# Fitting a nanobody to a glycine loop in BKH40_02755

A glycine sits at the start of a run of three in a loop of BKH40_02755, a nucleoid-associated protein from Helicobacter. With no side chain to offer, it presents bare backbone to an approaching binder, here a nanobody. All structures and binding effects below come from computation, not experiment.

Target sequence: MFDPKILQNLMGSVQEQIQNYEDEAKNKVFSTKSGGGLVEVKMNGNGEVIDITIDDELLSDKSSLQVLLISAINEANKEVENLKKESAMSKLKDFNLFT

Starting nanobody: EVQLVESGGGLVQAGGSLRLSCAASGRTSIILAMGWFRQAPGKERTFVARILLAGGGTYYADSVKGRFTISRDNAKNTVYLQMNSLKPEDTAIYYCAAMLISSTSREYDYWGQGTQVTVSS

The predicted pose of the binder on its target:
């Protein structure tokens, strides 16, 4: 790539793909569990917590609830990061195919 | 990893009592819960009781409620099962099991070798 106009168009295409991912990520919802399902956390692709399900057994066991929430939320954040990395790598590969 | 060792099994007359112990060793900080299962000859292994180690919350199978008590000593990484008013149908191999904080299923992640409890009539 050696033409300035071609470079500008490629940069615009990359920016558009990033924006499209961000707009769509809010609609992707997934969940993670801890403690065999005693806690379940639902999160979207932007890392927003959508819902938390807590088994009634934990409502009188603050220490176990805290441990399980931390575990499920941290796992959900790892999934968001993996999805972001995979989407970015896929978009970079598609961009290179146009060059 | 985690190792579990049961002790305290034996022969006891109906109406009697017995206390089982399960000592955990290894990476015990990752354990959410410890519990007891039992398996009678020719039958599937069934749940008895479990305790959440952080807060001490307990849960029992209906068949043992009011007769069995599960407890913990976190300083010793040990869980106990006090079995009172024993019946011949309580005869089984009793297994200790541990569930990890990170477990995504109701299955227990680590198991002991089992200890025999025999209740004579």
């Amino acid at each position: 790539m050696f033409d300035p106009k071609i470079l500008q168009n490629l940069m615009g295409s990359v920016q558009e793909q990033i924006q499209n991912y961000e707009d769509e990520a809010k609609n992707k919802v997934f969940s993670t569990k801890s403690g065999g399902g005693l806690v379940e956390v639902k999160m979207n692709g932007n890392g927003e917590v959508i819902d938390i399900t807590i088994d009634d057994e934990l409502l009188s066991d603050k220490s176990s609830l805290q441990v399980l929430l931390i575990s499920a939320i941290n796992e959900a954040n790892k999934e968001v990061e993996n999805l972001k990395k995979e989407s970015a790598m896929s978009k970079l590969k598609d961009f290179n195919l146009f060059t | 990893e985690v190792q579990l060792v049961e002790s305290g099994g034996g022969l006891v007359q109906a109406g009697g009592s017995l206390r089982l112990s399960c000592a955990a060793s290894g990476r015990t900080s990752i354990i959410l819960a410890m519990g007891w299962f039992r398996q009678a000859p020719g039958k599937e292994r069934t749940f008895v009781a479990r305790i959440l180690l952080a807060g001490g919350g307990t849960y029992y199978a209906d068949s043992v409620k009011g007769r069995f008590t599960i407890s913990r000593d976190n300083a010793k990484n040990t869980v106990y099962l006090q079995m009172n008013s024993l019946k011949p149908e309580d005869t089984a191999i009793y297994y200790c099991a541990a569930m990890l904080i990170s477990s995504t299923s109701r299955e227990y992640d680590y198991w002991g070798q089992g200890t025999q409890v025999t209740v004579s009539s």

Numbering runs sequentially along each chain, without an antibody scheme. That glycine is target G35, and the nanobody's CDR3 hydrogen-bonds to it and to G36. CDR1 rests against target G35 and L68, while CDR2 reaches target E57 and S63. Every mutation is in the nanobody, and each variant is compared with the baseline, the best design so far.

## 1. G55->L + L100->F

Q: Should G55->L + L100->F be avoided?

A: Yes, predicted binding drops. G55 in CDR2 only grazes target D61, S63 and S64, and L100 in CDR3 only grazes target G35. With both enlarged, the nanobody has no reliable pose. Crowding is plausible, but either mutation could be responsible.

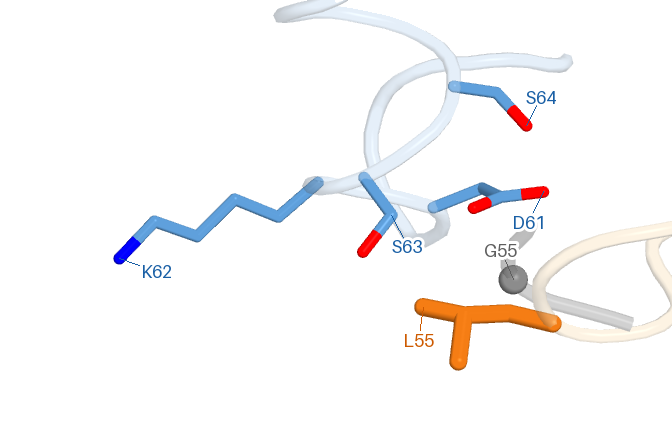
G55->L near target D61, K62, S63 and S64, with the old side chain gray, the new one orange and target residues blue. These views use one predicted model apiece and draw its polar contacts as dashes; the text follows the consensus of the predictions, so the two can differ.

## 2. S102->R

Q: Does S102->R improve binding to the target?

A: No, predicted binding is about the same. S102 in CDR3 brushes target S71. Arginine reaches farther and forms a salt bridge with target E75, but also approaches the positive K78. The attraction and repulsion may cancel.

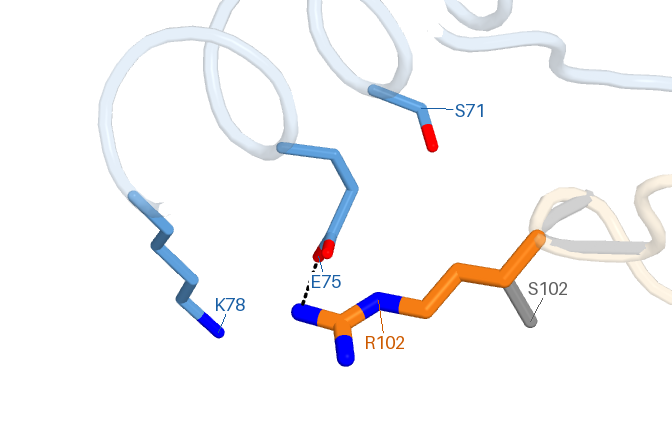
S102->R with target S71, E75 and K78.

## 3. L52->F

Q: How would you characterise the effect of L52->F?

A: Favourable: predicted binding improves. L52 in CDR2 makes only glancing contact with target E57, L58, D61 and S64. Phenylalanine settles against target L38, L58 and S64, its broad ring probably covering greasy surface that leucine leaves open.

Elsewhere, nanobody G57 gains a backbone hydrogen bond to target D61 and R106 leans on target G36, while M99 loosens from target G35. F52 joins the baseline.

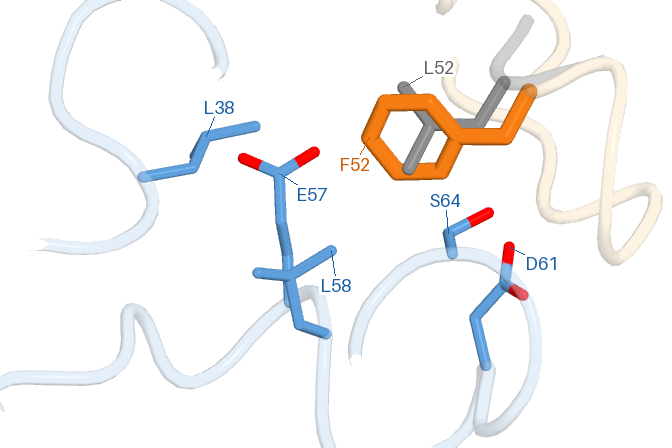
L52->F among target L38, E57, L58, D61 and S64.

## 4. G55->H

Q: Is G55->H a mutation to avoid?

A: Yes, modelled binding drops sharply. In this baseline, the backbone of nanobody G55 hydrogen-bonds to target S64. With histidine there, the complex cannot be placed with confidence. The close approach may leave no room for a ring.

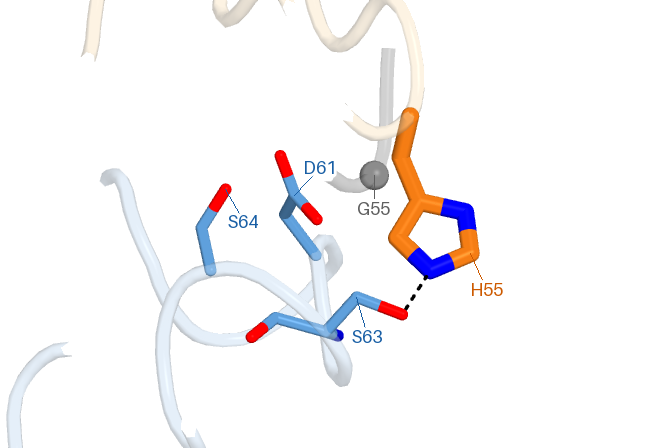
G55->H beside target D61, S63 and S64.

## 5. R106->Y

Q: Does R106->Y represent an improvement?

A: No, it is a predicted regression. R106 in CDR3 hydrogen-bonds to the backbone of target G36, lies against G36 and L38, and forms a salt bridge with target D55. The tyrosine variant has no dependable pose. Tyrosine lacks arginine's charge and flexible reach, which likely suit this mix of backbone and acid.

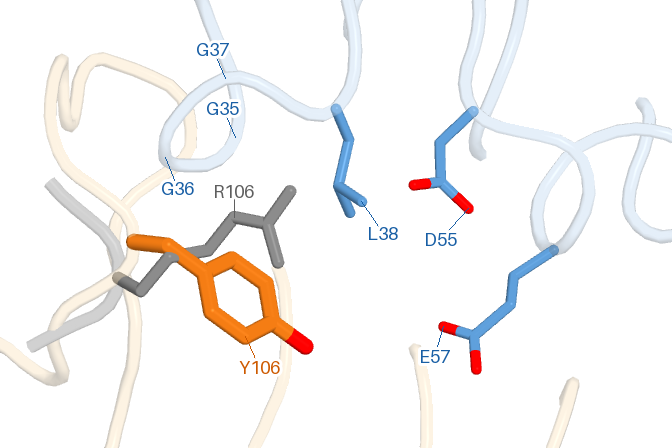
R106->Y with target G35, G36, G37, L38, D55 and E57.

## 6. I101->W

Q: What effect does I101->W have on binding?

A: Strongly unfavourable: computed binding suffers badly. I101 in CDR3 pairs backbone to backbone with target G35 and rests its side chain on target V67. Tryptophan leaves the docking uncertain. Its large, flat ring may fit poorly against the helix, pulling the backbone away from the glycine loop.

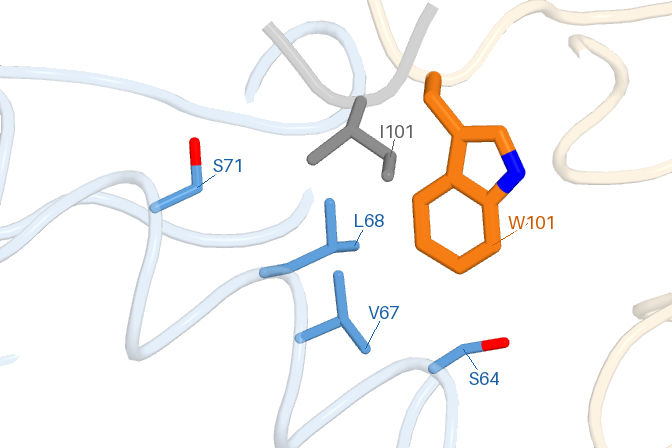
I101->W facing target S64, V67, L68 and S71.

## 7. L100->V + S105->D

Q: Should L100->V + S105->D be avoided?

A: Yes, predicted binding falls steeply. These CDR3 residues only skim the target, L100 at G35 and S105 at G36, yet the variant yields no trustworthy pose. Such light contacts do not explain the loss. The shape of CDR3 may be disturbed, but neither mutation can be singled out.

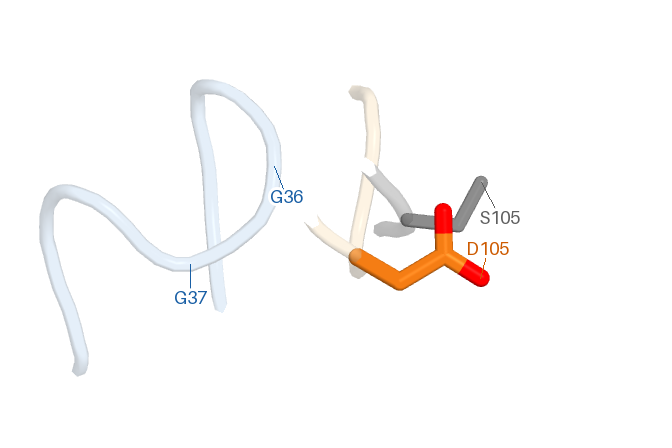
S105->D next to target G36 and G37.

## 8. S103->L

Q: Is S103->L an improvement on the baseline?

A: No, it is a large predicted regression. S103 in CDR3 makes backbone-to-backbone hydrogen bonds with target G35 and G36, and with leucine no clear binding mode emerges. Leucine has the same backbone groups, so its bulkier, nonpolar side chain presumably keeps them from lining up.

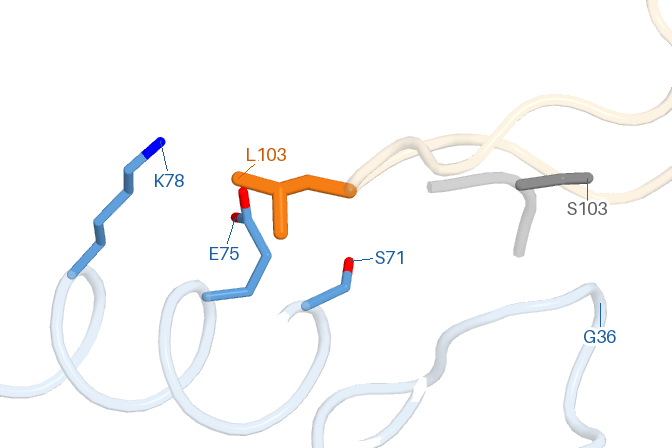
S103->L, laid onto the earlier design's pose, with target G36, S71, E75 and K78.

## 9. G55->R

Q: How does G55->R affect binding?

A: Very unfavourably: modelled binding suffers heavily. The pose becomes unreliable, putting the backbone bond from nanobody G55 to target S64 in doubt, even though target D61 offers an opposite charge nearby. Leucine (alongside another mutation), histidine and arginine have all fared poorly here. That suggests a need for glycine's small size or backbone flexibility.

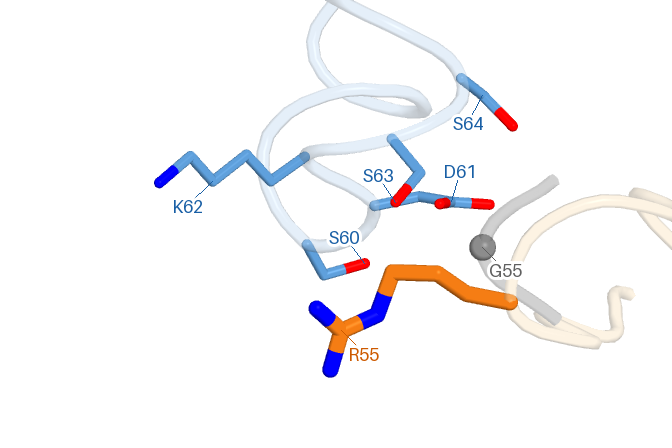
G55->R alongside target S60, D61, K62, S63 and S64.

## 10. G57->S

Q: Should G57->S be avoided?

A: No, it boosts predicted binding. Nanobody G57 in CDR2 holds target D61 through a backbone hydrogen bond. Serine keeps that bond, adds another and fits snugly against the same aspartate. A short hydroxyl side chain is a natural partner for a carboxylate, which probably explains the gain. S57 joins F52 in the baseline.

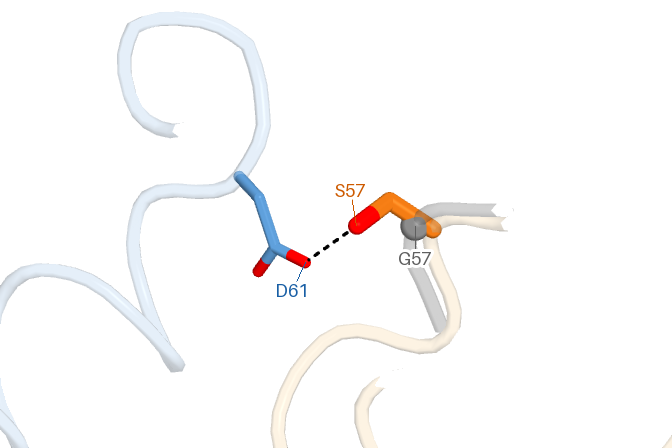
G57->S with target D61.

## 11. A33->R

Q: Does A33->R make for a better binder?

A: No, the prediction is a regression. A33 in CDR1 has no lasting contact with the target. Arginine forms a salt bridge with target E57, and nanobody F52 picks up contact with target D61, so the contacts alone do not explain the decline. One possibility is that nanobody R50 already pairs with E57, and a second arginine crowds it.

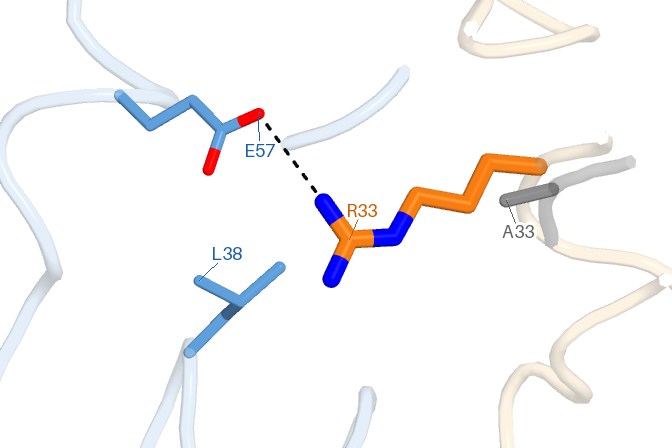
A33->R with target L38 and E57.

## 12. M99->L

Q: How would you describe the effect of M99->L?

A: Neutral: computed binding is essentially unaltered. M99 in CDR3 lightly touches target G35 and G36, and leucine just brushes G35. Exchanging similar-sized hydrophobic residues at a loose contact seems to matter little. The baseline keeps methionine.

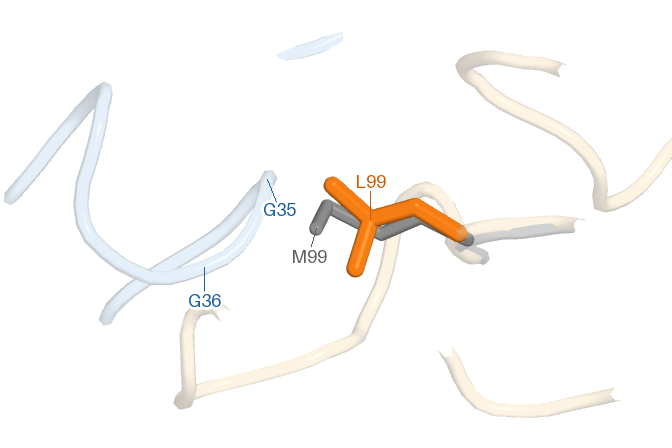
M99->L by target G35 and G36.

## 13. I101->H

Q: Is I101->H best avoided?

A: Yes, expected binding drops a long way. Isoleucine supplies the backbone bond to target G35 and the hydrophobic contact with target V67, whereas histidine gives no settled pose. Histidine is much smaller than tryptophan, so bulk is unlikely to be the whole story. This spot appears to prefer a branched aliphatic side chain to either ring.

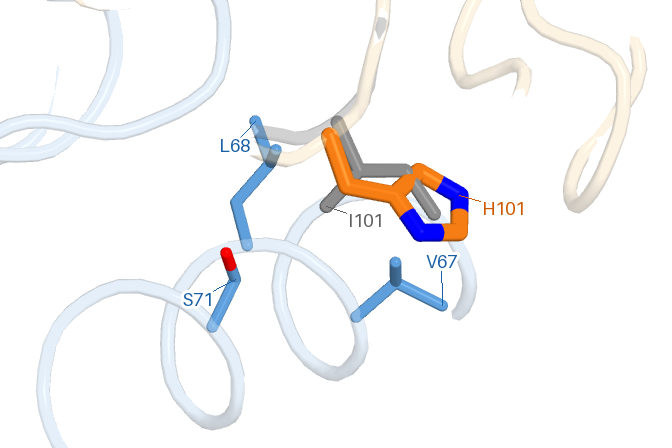
I101->H facing target V67, L68 and S71.

## 14. I30->S + L32->F

Q: Does I30->S + L32->F represent an improvement?

A: Yes, a predicted improvement. In CDR1, neither isoleucine nor serine at position 30 holds a contact with the target. L32 lies against target G35 and L68, and phenylalanine keeps both while extending to target L38 and S64. Nanobody M99 also settles onto target G36.

The contacts point to the ring, which bridges the glycine loop and the helix, but the mutations arrive together and S30 may contribute indirectly. Both enter the baseline.

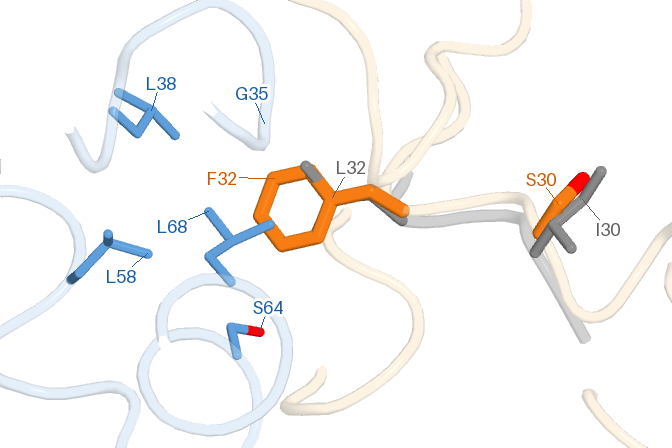
L32->F and I30->S, with target G35, L38, L58, S64 and L68.

## 15. R50->I + S102->Y

Q: What does R50->I + S102->Y do to binding?

A: It is highly unfavourable: predicted binding suffers severely. R50 in CDR2 forms a salt bridge with target E57, while nanobody S102 only grazes target K33 and S71. The variant has no convincing pose. Since position 102 tolerates arginine, the lost salt bridge is the likelier cause, though tyrosine is not tested alone.

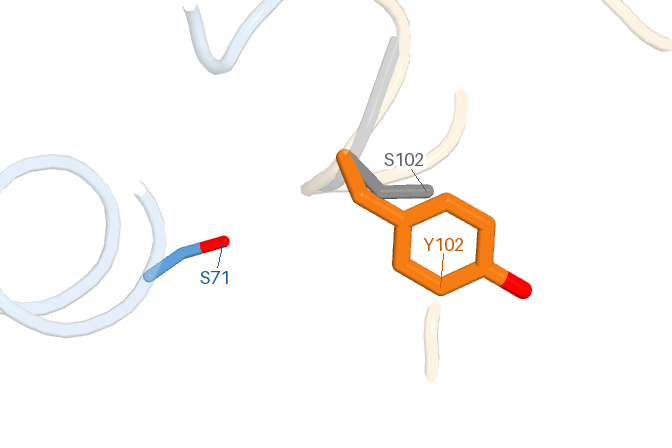
S102->Y near target S71.

## 16. F32->L + M99->L

Q: Should F32->L + M99->L be avoided?

A: Yes, modelled binding drops. Back at leucine, nanobody position 32 keeps target G35 and L68 but gives up L38 and S64. M99 now sits firmly against target G35 and G36, whereas L99 only skims G35. Nanobody I101 gains contact with target L68, evidently too little to compensate.

M99->L is neutral in variant 12, which points to the lost ring. Methionine makes closer contact in this baseline, however, so both mutations may matter. The baseline stands.

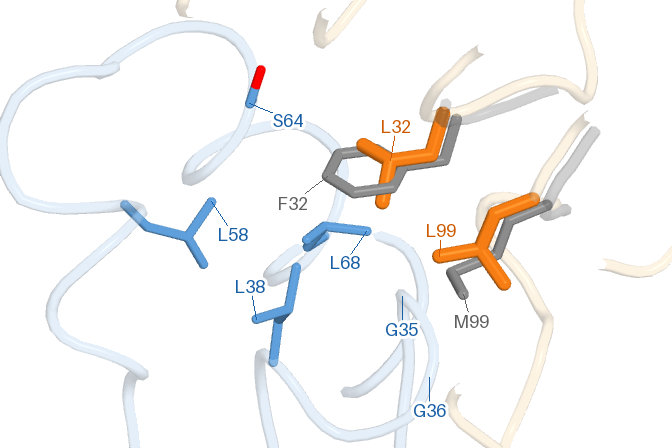
F32->L and M99->L, with target G35, G36, L38, L58, S64 and L68.

## The resulting design

The best design is variant 14, carrying I30->S + L32->F + L52->F + G57->S. It is predicted to bind far better than the starting nanobody, with a confidently modelled interface.

Final nanobody: EVQLVESGGGLVQAGGSLRLSCAASGRTSSIFAMGWFRQAPGKERTFVARIFLAGGSTYYADSVKGRFTISRDNAKNTVYLQMNSLKPEDTAIYYCAAMLISSTSREYDYWGQGTQVTVSS

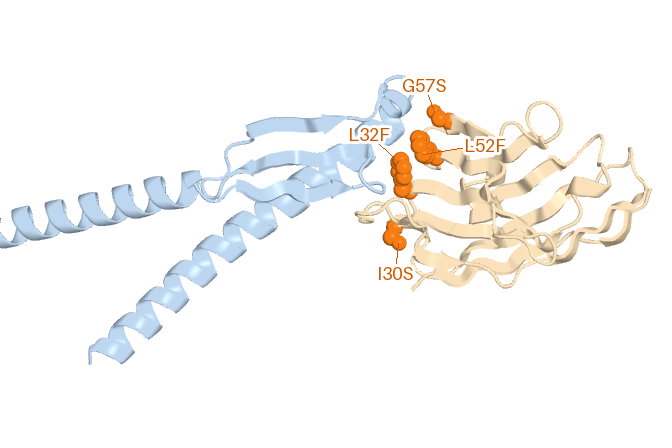
The whole final complex, with the target pale blue, the nanobody pale orange and the side chains that differ from the start shown as orange spheres.

## What this target wants

At the glycine loop, the predictions favour backbone pairing. Nanobody I101 bonds to target G35 while its branched side chain covers V67, and the small S103 bonds to target G35 and G36. Nanobody M99 rests against the same glycines, and T104 against target K33.

On the hydrophobic patch formed by target L38, L58 and L68, the predictions favour phenylalanine at nanobody position 52 and probably at 32. Along the polar edge, they favour nanobody R50 opposite target E57, S57 for hydrogen bonding to target D61, and a tight approach by A54 and G55 to target S63 and S64. Nanobody R106 also fares better than tyrosine, although it is not among the final model's steady contacts.

The computed results argue against large side chains at nanobody position 55, rings at 101 and leucine at 103. They also give no reason to chase extra salt bridges: arginine at 102 brings no predicted gain, and arginine at 33 brings a predicted loss.